Researcher: The target is the double-stranded DNA deaminase immunity protein of Burkholderia cenocepacia, or possibly one domain of it. Its site consists of strands and adjoining loops with aromatic, polar and acidic side chains, and the binder is a nanobody.

Target sequence: MYADDFDGEIEIDEVDSLVEFLSRRPAFDANNFVLTFEESGFPQLNIFAKNDIAVVYYMDIGENFVSKGNSASGGTEKFYENKLGGEVDLSKDCVVSKEQMIEAAKQFFATKQRPEQLTWSEL

Starting nanobody: QLQLVESGGGLVQAGGSLRLSCTASGFFNSGGWFRQGPGKEREFVASIRLLDGSTNYADSVKGRFTISRDNAKNTLYLQMNSLKSEDTAVYYCAANRRILFSFKEEPEEYDYWGKGTRVTVSS

Computed backbone of the complex, before any changes:
Amino acid sequence: MYADDFDGEIEIDEVDSLVEFLSRRPAFDANNFVLTFEESGFPQLNIFAKNDIAVVYYMDIGENFVSKGNSASGGTEKFYENKLGGEVDLSKDCVVSKEQMIEAAKQFFATKQRPEQLTWSEL
Amino acid sequence: QLQLVESGGGLVQAGGSLRLSCTASGFFNSGGWFRQGPGKEREFVASIRLLDGSTNYADSVKGRFTISRDNAKNTLYLQMNSLKSEDTAVYYCAANRRILFSFKEEPEEYDYWGKGTRVTVSS
């Protein structure tokens, strides 16, 4: 599986390597990931991670989804686009736990399809 | 390593049109066009985000230029209409593999760059 984070590209062939990679926080206690099997880049996961929380996107041609968390409070949570501090505010309604993100990534690694372990909102 | 190759530049009369293409060696989730005129710094022209197809334009090109993409070919386009002598520049394609939510106008926010294609608008 092709993977990319703040520090660049890697190829991941094993689940344990995937879990280790997704635990990396190179700057701002944060990272940003793209995971895909295809040179076309679709389907893919895009993951904003900070500390123990994440926002997960599943993208395929013509079908894009974002994770749906359990927050009812509204508001935003700050994430980072790169290790230079490109800040982005994402809806708290989309925030899931790190553990939920890792389990979703493991299911994507196994099936190459949208993880069913998350609730999704279509974009 | 994502490689970007621009094409479609050339000599055109004022009021004319050109279409620039940027072919990527793989997928990207954010793309943009920049330009550098004689004796000037590189300036933002347009950007597009794959996630939702959202676009952003410099004020000097709004209504005249259109950025678009073809995901099946990993290709970014810039349609340039109603060209002016002030549009004379080397045009650069830029891209990121990860999503950029912010339509940053800063060159530092882009990881990959083409070598440029020259556009000359004659009066």

Modeller: All the structures and outcomes here are computed, not measured, and come from scoring predicted interfaces. Numbering is sequential along each chain, with no antibody scheme.

Researcher: What does changing the binder's tyrosine 110 to tryptophan do?

Modeller: Predicted binding is about the same. Neither ring keeps up a contact with the target, so the larger one probably has nothing to engage. The starting design remains the incumbent, the best so far, on which the next candidate is built.

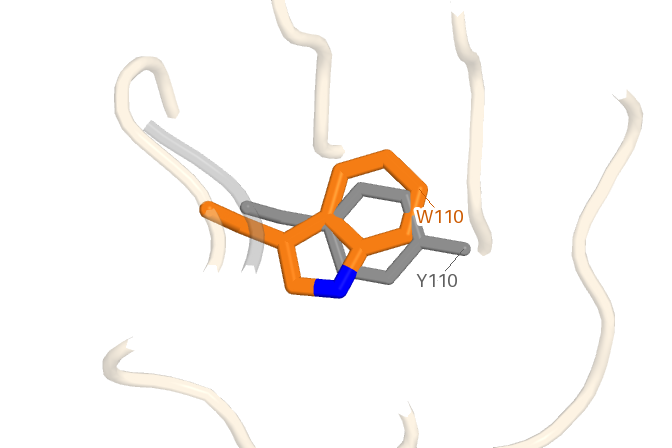
Tyrosine 110 to tryptophan, with the old side chain gray and the new one orange; target residues, blue in close-ups, are too distant to appear here. Each close-up shows one of several predicted models, with close polar atoms joined by dashes; the text goes by what most predictions agree on, which may be fewer bonds.

Researcher: And asparagine 29 to threonine?

Modeller: That is expected to hurt. The binder's Asn29 hydrogen-bonds to target Gln44, whereas threonine only grazes Gln44 and Asn46. Its hydroxyl sits closer to the backbone than asparagine's amide and probably cannot reach. Asn29 stays.

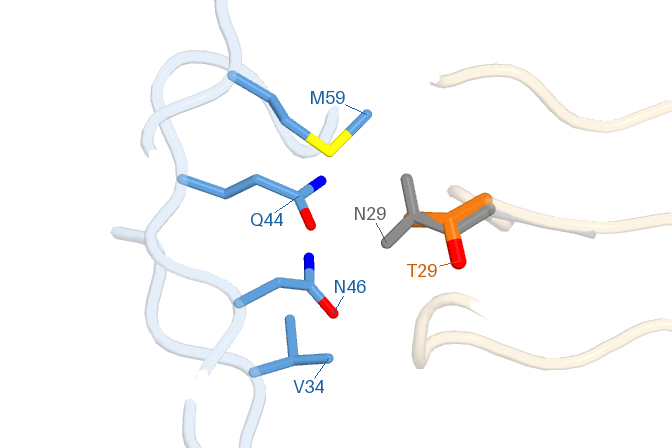
Asparagine 29 to threonine, with target Val34, Gln44, Asn46 and Met59.

Researcher: How does leucine 100 to histidine fare?

Modeller: Predicted binding is stronger, and this candidate becomes the incumbent. Both side chains rest against target Glu81. Elsewhere, binder Lys104 comes to lie against Glu81 too, while binder Glu109 loses its hydrogen bond to target Asn82. A polar ring may be a better neighbour for a carboxylate than leucine's hydrocarbon.

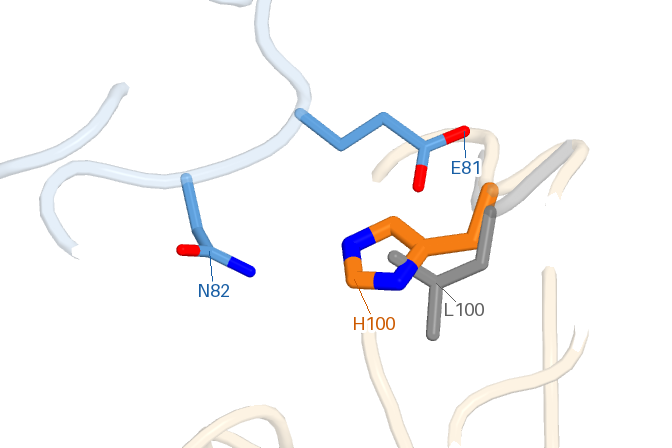
Leucine 100 to histidine, beside target Glu81 and Asn82.

Researcher: What about serine 102 to histidine?

Modeller: It is inferior by the score, so serine stays. Ser102 hydrogen-bonds to target Glu81 through both backbone and side chain. Histidine keeps only the backbone bond there, though it bonds to the backbone of target Glu87 and touches Val88. Binder Ile99 also loses its backbone bond to target Asn46, so the ring may be unsettling the binder's loop.

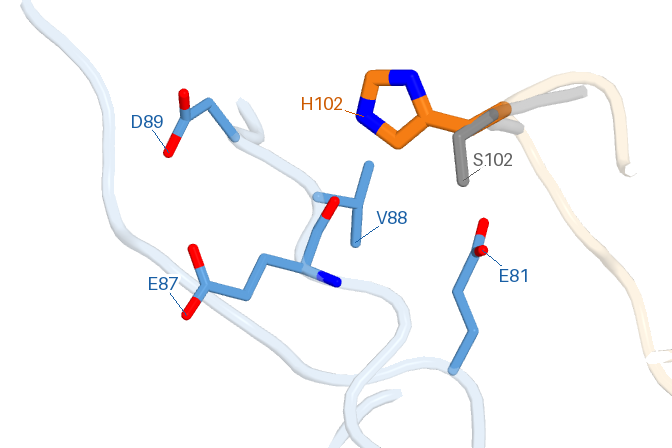
Serine 102 to histidine, among target Glu81, Glu87, Val88 and Asp89.

Researcher: And isoleucine 99 to asparagine?

Modeller: By the model, that candidate is less likely to bind, and it is set aside. Ile99 nestles against target Asn46, Phe48, Tyr57 and Met59. Asparagine hydrogen-bonds to target Asn32 and Asn46 but lets go of Tyr57 and Met59. This largely nonpolar patch seems to prefer a hydrophobic partner.

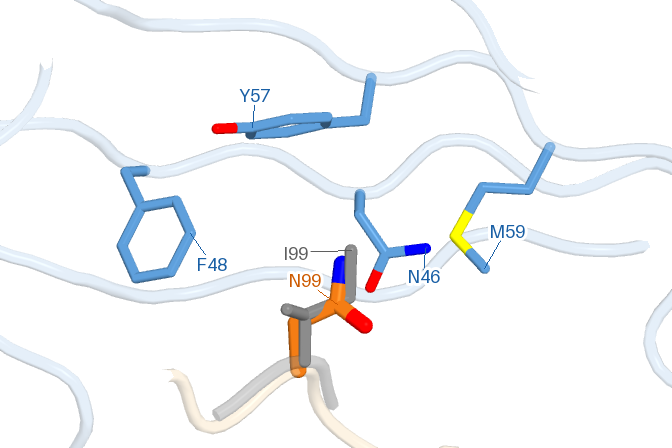
Isoleucine 99 to asparagine, with target Asn46, Phe48, Tyr57 and Met59.

Researcher: What happens with phenylalanine 27 to lysine together with arginine 98 to serine?

Modeller: The pair is predicted to be severely damaging. In the incumbent, Phe27 lies across target Tyr2, Val34, Thr36, Ser40 and Gly41. Binder Arg98 forms a salt bridge with target Asp4 and hydrogen-bonds to the backbone of Asp5 and Asn32. Lysine lacks the flat ring, and serine lacks the charge and reach. The candidate cannot be placed reliably on the target, so its contacts are unknown, and neither replacement can be blamed alone. Both are dropped.

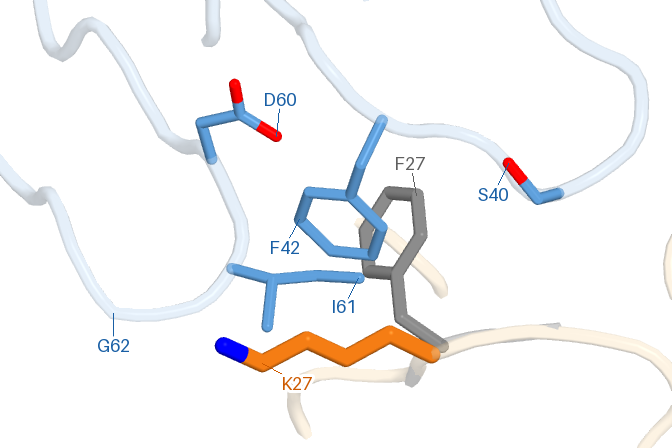
Phenylalanine 27 to lysine, with the old binder overlaid on the new pose near target Ser40, Phe42, Asp60, Ile61 and Gly62.

Researcher: What does asparagine 29 to threonine do now that His100 is present?

Modeller: Predicted binding is far weaker, and the incumbent stands. The amide that bonds to target Gln44 is removed again, and this time the model settles on no trustworthy arrangement. There are thus no new contacts to explain the larger drop.

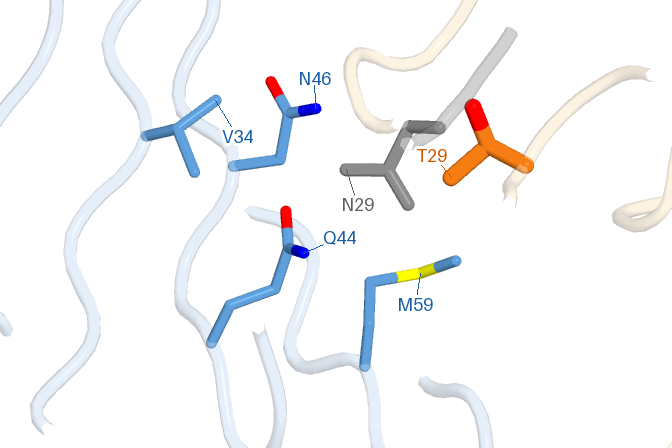
Asparagine 29 to threonine, shown with target Val34, Gln44, Asn46 and Met59.

Researcher: How about serine 102 to lysine with lysine 104 to glutamate?

Modeller: Together they are predicted to be tolerated, with no real gain, so neither is kept. Lys102 retains the backbone bond to target Glu81 and engages target Glu87, while Glu104 gives up Lys104's salt bridge to Glu81 and finds no lasting partner. A gain and a loss may cancel, but this candidate cannot separate them.

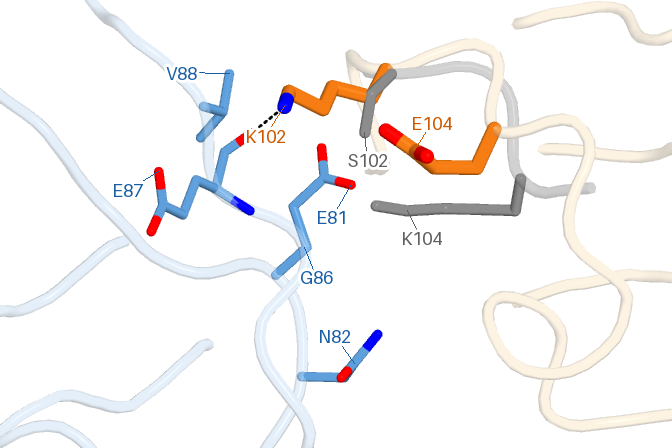
Serine 102 to lysine and lysine 104 to glutamate, with target Glu81, Asn82, Gly86, Glu87 and Val88.

Researcher: And serine 102 to threonine?

Modeller: This replacement is expected to help, and it joins His100 in the incumbent. Threonine preserves serine's hydrogen bonds to target Glu81 and also presses against that residue. Binder Arg98 gains packing against target Asp4 and Phe6 and a bond to the Glu81 backbone. A compact residue here may let the loop seat more closely.

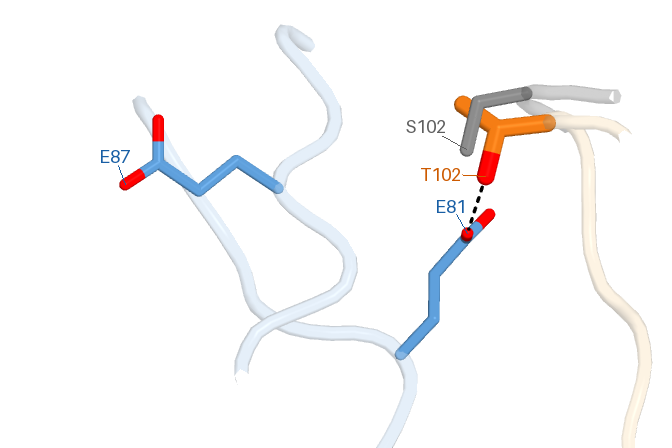
Serine 102 to threonine, beside target Glu81 and Glu87.

Researcher: What about lysine 104 to serine?

Modeller: Predicted binding is weaker, so Lys104 remains. The salt bridge to target Glu81 disappears, serine holds on to nothing in its place, and binder Arg98 loses the contacts it has just gained. This single replacement suggests that a long, positive side chain is useful near Glu81.

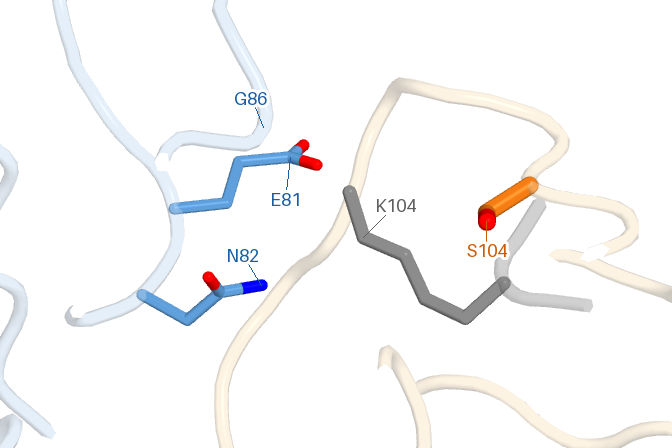
Lysine 104 to serine, with target Glu81, Asn82 and Gly86.

Researcher: How does phenylalanine 101 to leucine compare?

Modeller: It is slightly superior by the score and is carried forward. Phe101 contacts target Phe48, Tyr57, Val88 and Leu90. Leucine keeps Phe48 and Val88, along with the backbone bond to target Glu81, and binder Leu51 gains a backbone bond to target Asn64. With packing reduced, the contacts do not clearly explain the small gain.

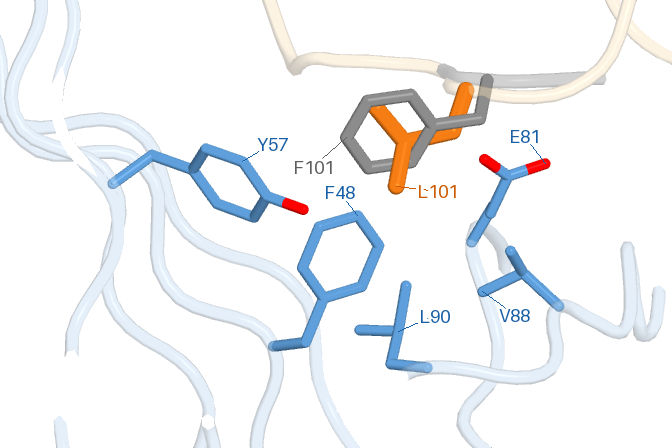
Phenylalanine 101 to leucine, among target Phe48, Tyr57, Glu81, Val88 and Leu90.

Researcher: And isoleucine 99 to leucine with threonine 102 to glycine?

Modeller: The combination is predicted to be advantageous and becomes the incumbent. Leu99 reaches target Tyr57 and Met59, which Ile99 no longer touches in the preceding design. Gly102 has no side chain to offer target Glu81 but keeps the backbone bond. Binder Leu101 now meets target Tyr57, and binder Leu51 meets target Leu123. Better hydrophobic fit and a more flexible loop could both contribute, so neither replacement earns the credit alone.

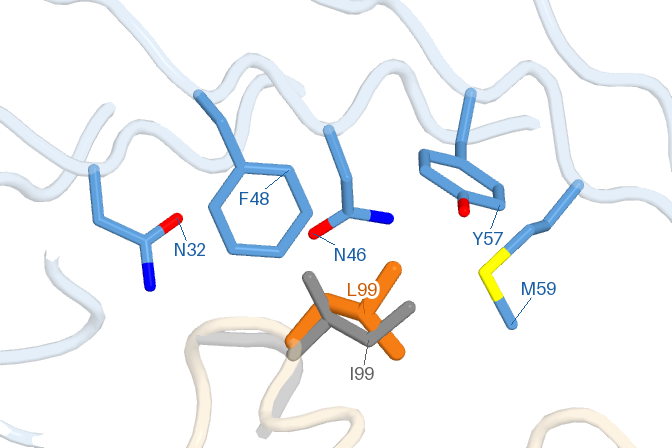
Isoleucine 99 to leucine, with target Asn32, Asn46, Phe48, Tyr57 and Met59.

Researcher: What does leucine 101 to phenylalanine do in this setting?

Modeller: The model makes that candidate far less likely to bind, so Leu101 stays. The ring regains target Leu90, but binder His100 loses its bond to the target's Glu81 backbone. Binder Glu109 and Leu51 also part from target Asn82 and Leu123, respectively. The difference is much larger than before, perhaps because the loop carrying Leu99 and Gly102 accommodates the ring less easily.

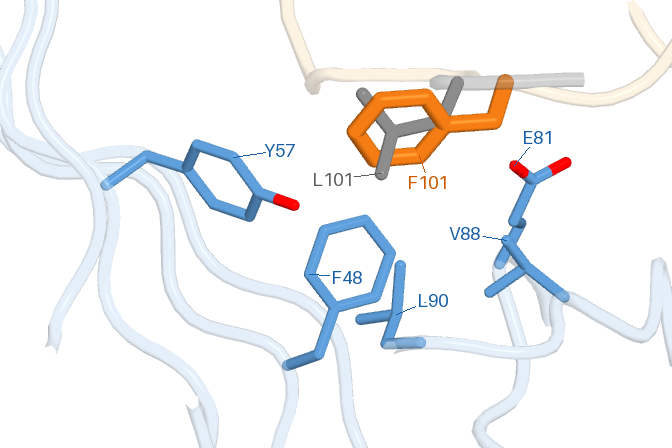
Leucine 101 to phenylalanine, among target Phe48, Tyr57, Glu81, Val88 and Leu90.

Researcher: And histidine 100 to leucine?

Modeller: That is predicted to be damaging, and histidine is retained. Leucine still leans on target Glu81, but its side chain cannot make histidine's hydrogen bond to that residue's backbone. Binder Phe27 and Arg97 also lose their packing against target Tyr2. This supports the inference that a polar ring suits the position.

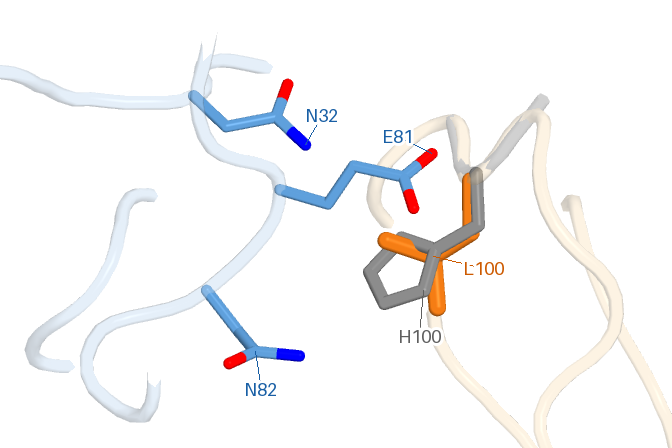
Histidine 100 to leucine, with target Asn32, Glu81 and Asn82.

Researcher: Which design is best overall?

Modeller: The incumbent carrying isoleucine 99 to leucine, leucine 100 to histidine, phenylalanine 101 to leucine and serine 102 to glycine. Its predicted binding is far stronger than the starting design's, and its interface is modelled with confidence.

Final nanobody: QLQLVESGGGLVQAGGSLRLSCTASGFFNSGGWFRQGPGKEREFVASIRLLDGSTNYADSVKGRFTISRDNAKNTLYLQMNSLKSEDTAVYYCAANRRLHLGFKEEPEEYDYWGKGTRVTVSS

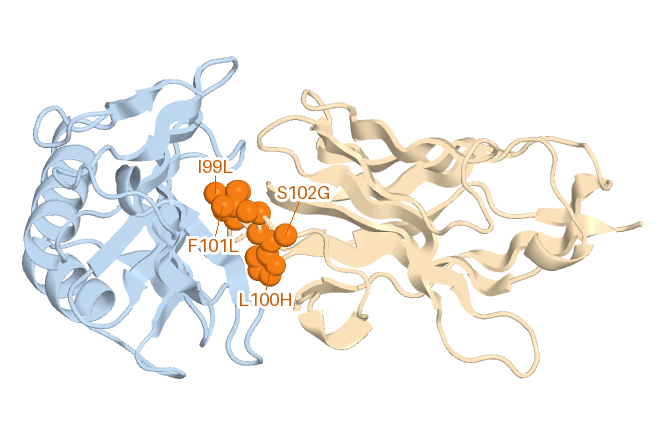
The whole final complex, with the target pale blue, the binder pale orange and the side chains that differ from the start as orange spheres.

Researcher: So what does this target want from a binder?

Modeller: The predictions favor a binder loop, from Arg97 to Lys104, that matches nonpolar strands and nearby acidic residues. Leucines at 99 and 101 cover the target's patch around Phe48 and Tyr57. Target Glu81 is met by histidine at 100, backbone bonds from 101 and 102, and lysine at 104. At 102 they favor a compact residue: threonine, or glycine alongside Leu99.

They also favor keeping the amide at 29, and the aromatic Phe27 and positive Arg98, though those two are assessed only together. Binder Arg97 pairs with target Glu9 and Glu39, and binder Leu51 adds hydrophobic contact, but neither is varied.

The predictions argue against threonine at 29, asparagine at 99, leucine at 100, histidine at 102 and serine at 104. They also disfavor phenylalanine at 101, especially with Leu99 and Gly102 present, even though it touches more of the target.